# A helical minibinder on calmodulin

The binder covers a surface that spans both lobes of calmodulin, a calcium-sensing protein, here from Seminavis robusta. The first two helices of the 69-residue binder lie against the largely nonpolar face of the C-terminal lobe, and the third reaches the N-terminal lobe. All structures and binding changes described here are computational predictions, unconfirmed by measurement.

Target sequence: MGLSDEQKEEYEDCFKLFDKDEDGKIEAREIADVVRALGLNPSEPQVEEMVKKVSPKGGPVGVDAIFTVMDGHGIVNGTAEQVLESFKIFDNQGEGKILATEMKAVYCNMGEKFNEEEAEKLMKALPVDDKGYVDYAEWTKMIFSA

Starting binder: MSLEEIAERAIELFEEIAEKGNEELVYIAFAITAYYILKESRDREFGRRLVRSLRVRLSYEVYRIRRRR

Each mutant carries swaps in the binder and is compared with the incumbent, the best design so far.

## Helices 1 and 3

The first mutant combines R to K at position 9, K to R at position 20 and Y to W at position 63, and is predicted to be neutral. Binder K9 keeps the salt bridge to target E118 but drops a backbone hydrogen bond, while R20 settles against target M110. Binder W63 gives up tyrosine's hydrogen bond to target D33 and reaches target F18. Gains and losses may cancel, and the starting design stays.

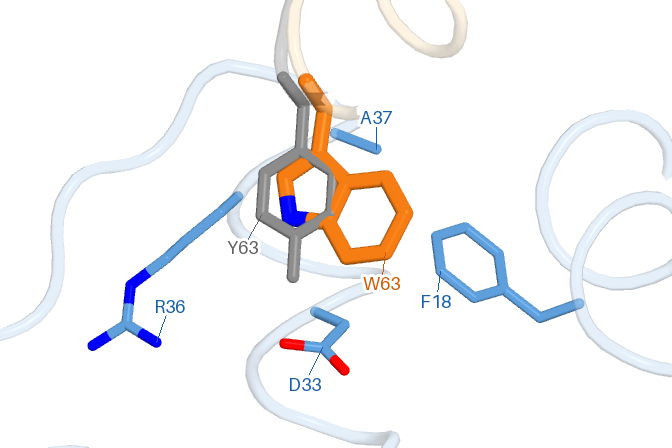
Y to W at position 63 beside target F18, D33, R36 and A37, with the old side chain gray, the new one orange and target residues blue. Only one of the repeated predictions is pictured each time, with dashes for its possible hydrogen bonds; the description keeps to bonds found in a majority of the models.

With A to Y at position 10 and Y to H at position 63, predicted affinity falls. Binder Y10 gains contact with target F114 and L122. The smaller H63 still hydrogen-bonds to target D33 and touches F18, but leaves R36 and A37. That loss, or strain from the bulk at position 10, could be responsible.

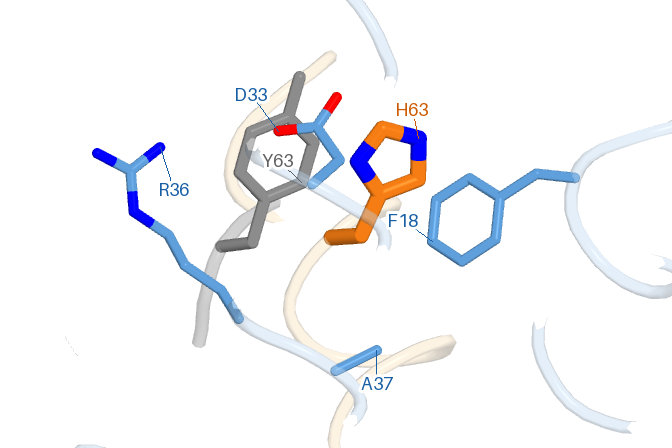
Y to H at position 63, with target F18, D33, R36 and A37.

## Helix 2 and its surroundings

A mutant with I to P at position 6, Y to Q at position 27 and A to E at position 31 is predicted to bind much more weakly. No reliable complex emerges, so only the old contacts offer clues. Binder A31 faces target V83, F87 and W139, a costly place to bury a charge. Binder Y27 normally covers target Q82 and V83, and proline may also disrupt helix 1.

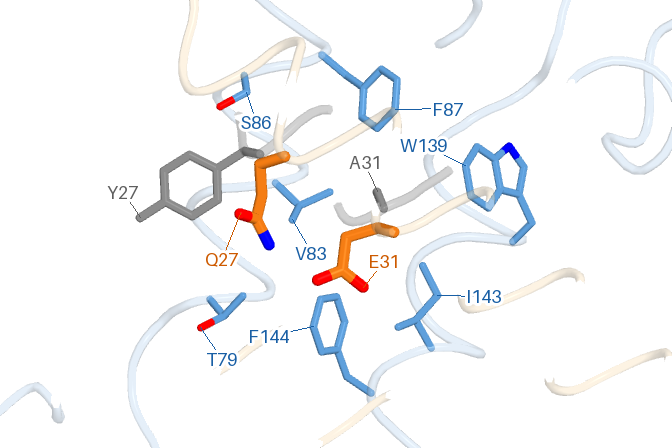
A to E at position 31 and Y to Q at position 27, laid onto the incumbent's pose near target V83, S86, F87 and W139.

Swapping A to V at position 7 and K to E at position 20 leaves predicted affinity about level. Neither residue at position 7 holds a lasting target contact, and binder E20 rests on target M110, which lysine only grazes. Tolerance of a charge reversal suggests that position 20 is peripheral.

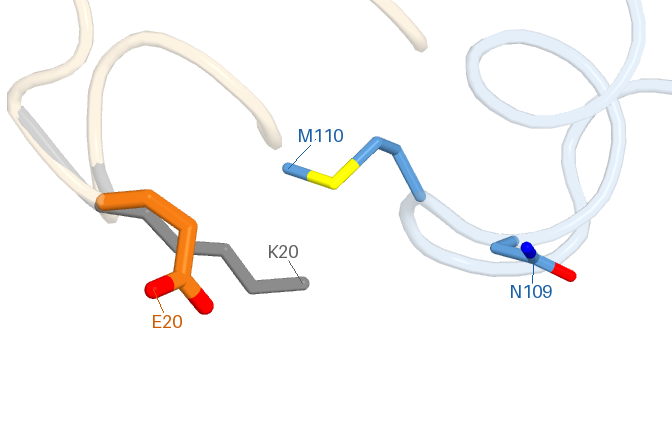
K to E at position 20, next to target N109 and M110.

The modelled interaction also changes little with T to V at position 33 and R to Y at position 48. Valine lacks threonine's hydroxyl, and the hydrogen bonds from binder position 33 to target Y107 disappear, while binder Y48 leans on target A146. Those bonds seem dispensable, or the new packing offsets them.

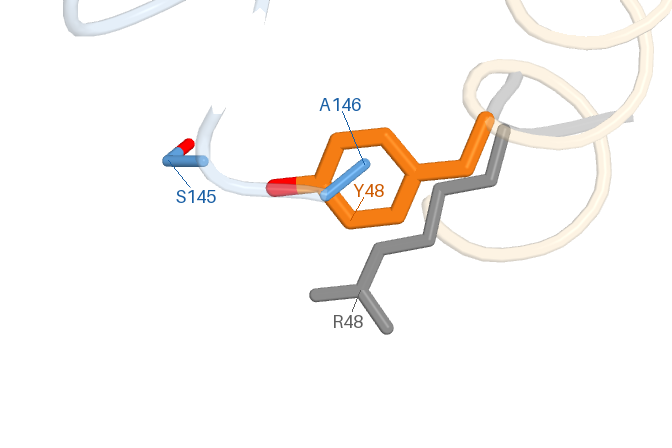
R to Y at position 48, beside target S145 and A146.

Pairing M to F at position 1 with I to K at position 28 is expected to hurt badly. Binder F1 touches target E118 as methionine does. Binder K28 forms a salt bridge with target E102, but lies among target F87, F90, M103 and V106, and helix 1 sheds several nonpolar contacts. One ion pair probably cannot repay stripping water from a lysine in this pocket.

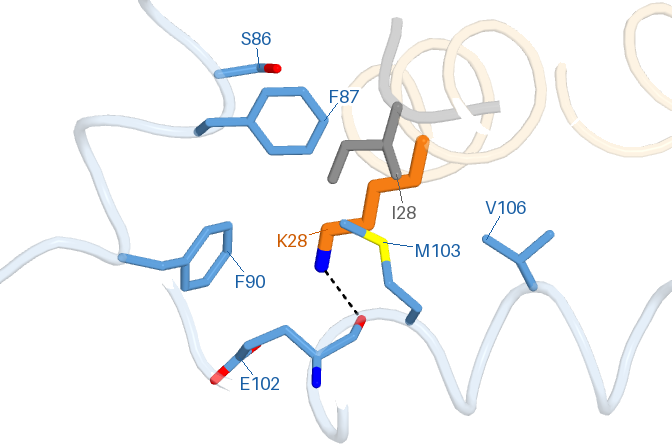
I to K at position 28, among target F87, F90, E102, M103 and V106.

Predicted affinity drops steeply for M to H at position 1, I to Y at position 32 and R to Y at position 55. The mutant has no dependable placement. Binder I32 normally fits among target M103, Y107, M123 and W139, where tyrosine may be too large. The swap at position 55 also removes a salt bridge to target E10.

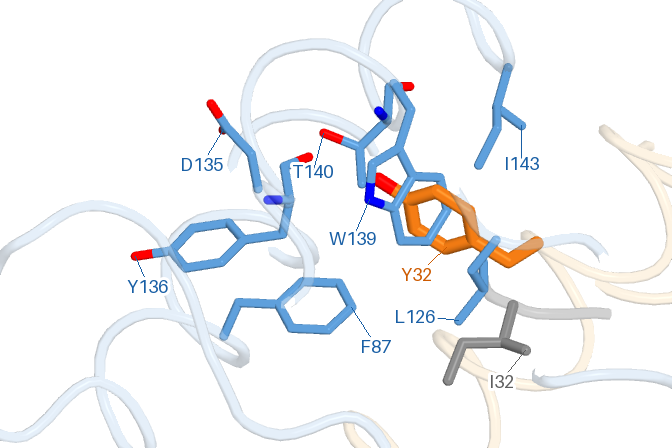
I to Y at position 32, laid onto the incumbent's pose near target F87, L126, W139 and I143.

Together, L to R at position 13, L to N at position 38 and R to M at position 57 are predicted to be strongly deleterious. Again the docking is uncertain. In the incumbent, binder L13 meets target Y107, M110 and F114, L38 meets target I143, and R57 meets target L17. Replacing both leucines with polar residues plausibly spoils two nonpolar patches.

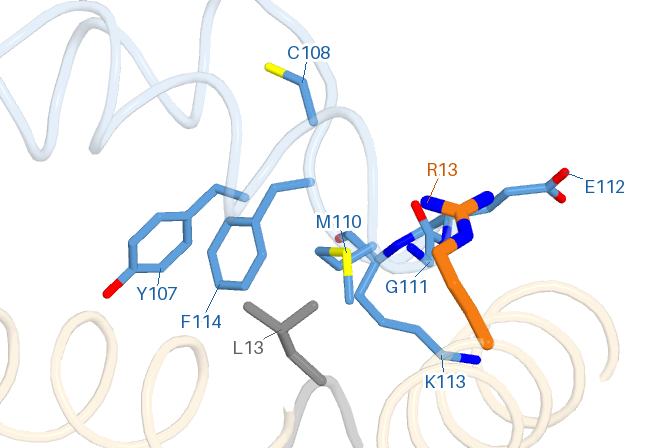
L to R at position 13, laid onto the incumbent's pose by target Y107, M110, K113 and F114.

## The nonpolar face of the C-terminal lobe

The mutant with I to Y at position 17, A to I at position 31 and Y to I at position 36 is predicted to bind more tightly. Binder Y17 keeps the contact with target M110 and adds hydrogen bonds to the backbone of target V106 and G111. Binder I31 retains target V83 and F87 and extends to T140, I143 and F144, apparently filling space that alanine leaves empty. Binder I36 trades target K121 for L126. None can be credited alone, and all three pass into the new incumbent.

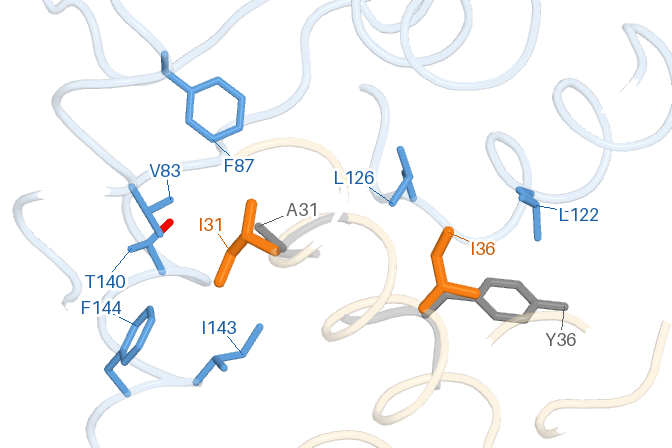
A to I at position 31 and Y to I at position 36, with target V83, F87, L122, L126, I143 and F144.

With Y to D at position 35 and L to T at position 58, the modelled interaction gets much weaker. Binder D35 hydrogen-bonds to target W139 but abandons tyrosine's contacts with target L126, P127 and M142. Binder T58 loses leucine's touch on target G78. A short, charged side chain probably covers the greasy patch at position 35 poorly.

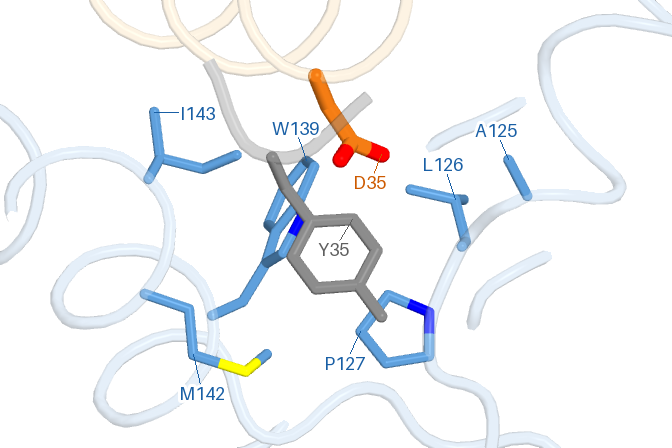
Y to D at position 35, facing target L126, P127, W139 and M142.

## Helix 1 and the rim

Combining I to P at position 6, K to H at position 20 and R to K at position 57 sharply lowers predicted affinity. Binder P6 loses target L122, H20 lacks lysine's hydrogen bond to the backbone of target M110, and K57 only brushes target L17. Binder M1 also lets go of the target, consistent with proline disturbing the start of helix 1.

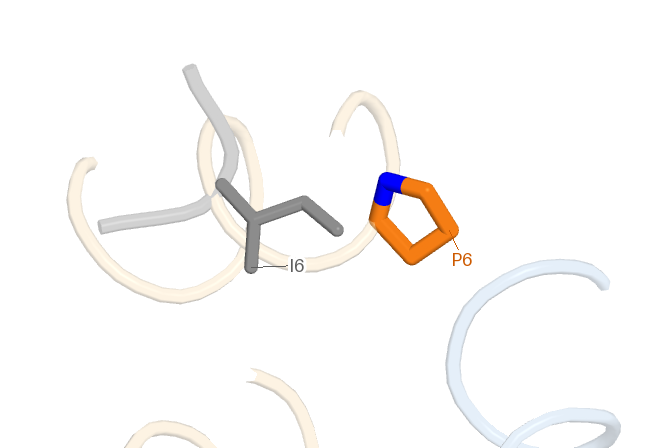
I to P at position 6, with the old binder laid onto the new pose and no target residue near enough to draw.

The swaps R to M at position 9, L to R at position 25 and T to P at position 33 are expected to hurt severely. Binder M9 forfeits the salt bridge to target E118, and R25 largely withdraws from target I89 and M110. Binder P33 loses the hydrogen bonds to target Y107. Since valine does so without a net predicted penalty, any harm from proline more likely reflects a distorted helix.

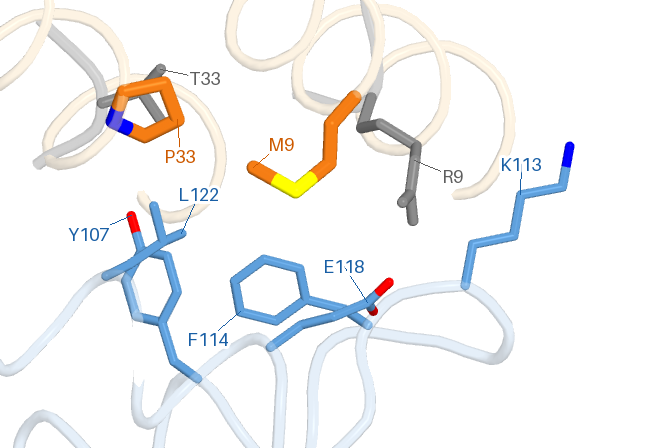
R to M at position 9 and T to P at position 33, near target Y107, F114, E118 and L122.

For Y to W at position 17 with S to Y at position 59, predicted binding is far weaker. Binder W17 still meets target V106 and M110 but lacks tyrosine's backbone hydrogen bonds. Binder Y59 replaces serine's hydrogen bonds to target A37 and N77 with packing against target A37, L38 and I75. Extra bulk seems a poor substitute for well-placed hydroxyls.

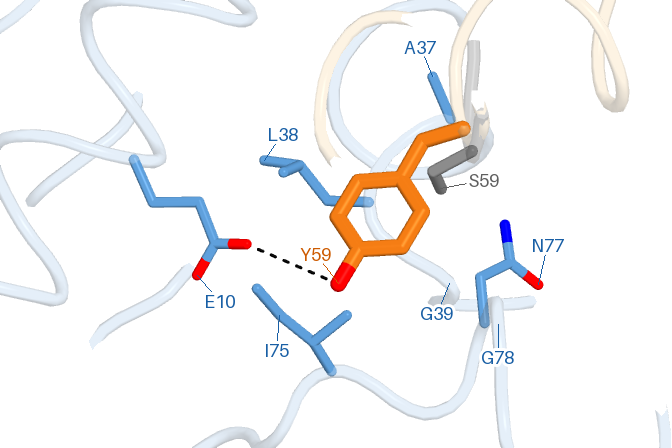
S to Y at position 59, among target A37, L38, I75 and N77.

## Along helix 2

Predicted affinity falls a long way with E to W at position 24 and Y to S at position 27. Binder W24 touches the same target residues as glutamate, S86 and I89. Binder S27 is too short to reproduce tyrosine's packing on target G78, Q82, V83 and S86 or its hydrogen bond to Q82, which is the likelier cause.

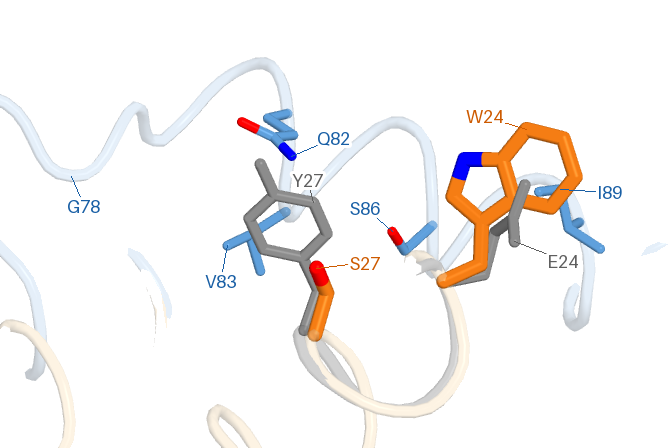
Y to S at position 27 and E to W at position 24, along target Q82, V83, S86 and I89.

With F to Y at position 30 and Y to I at position 35, the modelled interaction gets stronger. Binder Y30 adds target I143 to its contact with F144. Binder I35 gives up target M142 but, unlike aspartate, keeps L126 and P127 alongside W139. Position 35 thus seems to need nonpolar cover rather than a ring, though the two swaps cannot be separated. Both are carried forward.

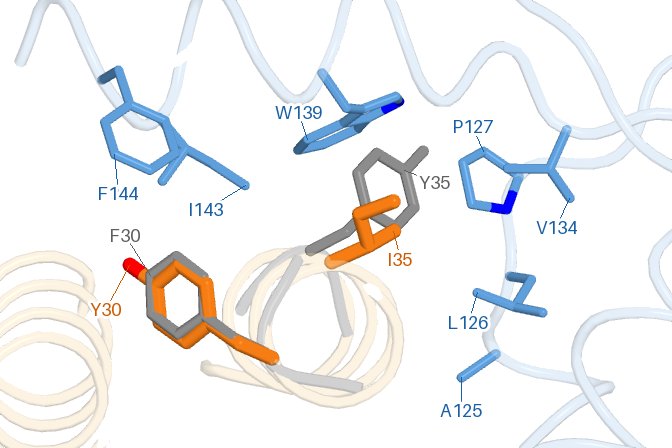
Y to I at position 35 and F to Y at position 30, with target L126, P127, W139, I143 and F144.

A mutant bearing I to Y at position 32, L to E at position 38 and Y to K at position 63 is predicted to be highly deleterious. It finds no convincing binding mode, like the earlier mutant with binder Y32. Tyrosine may crowd target M103, V106 and Y107, while glutamate brings charge to target W139 and I143, and lysine removes the ring that lies on target R36 and A37.

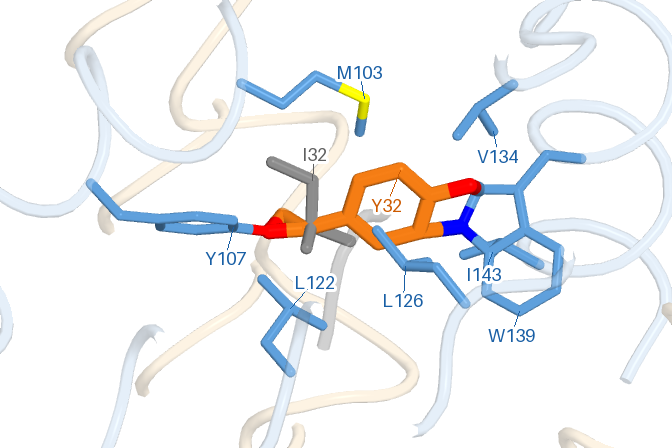
I to Y at position 32, with target M103, Y107, L126 and W139.

## What the target asks of a binder

The best design overall carries Y17, Y30, I31, I35 and I36. It has a confidently modelled interface and is predicted to bind far more tightly than the starting binder.

Final binder: MSLEEIAERAIELFEEYAEKGNEELVYIAYIITAIIILKESRDREFGRRLVRSLRVRLSYEVYRIRRRR

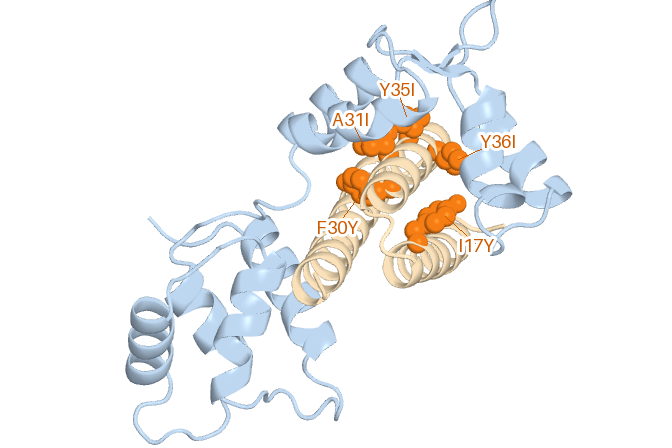
The final complex, with the target pale blue, the binder pale orange and side chains that differ from the start as orange spheres.

Because every mutant combines swaps, preferences at single positions are inferences. The predictions favor an aliphatic core on helix 2: isoleucine at binder positions 28, 31, 32, 35 and 36, against the nonpolar face that includes target F87, F90, M103, L126 and W139. Leucines at binder positions 13, 25 and 38 extend that cover.

Around the core, they favor residues that pair packing with hydrogen bonds: binder Y17 at the backbone of target V106 and G111, Y27 at target Q82, and a large aromatic such as Y63 near target D33. Binder Y30 covers target I143 and F144, a small S59 bonds to target A37 and N77, and a positive residue at position 9 pairs with target E118. Binder positions 7, 20 and 48 appear more tolerant.

The predictions argue against charges in the nonpolar core even when they find a polar partner, against proline within the helices, and against large rings at binder positions 32 and 59.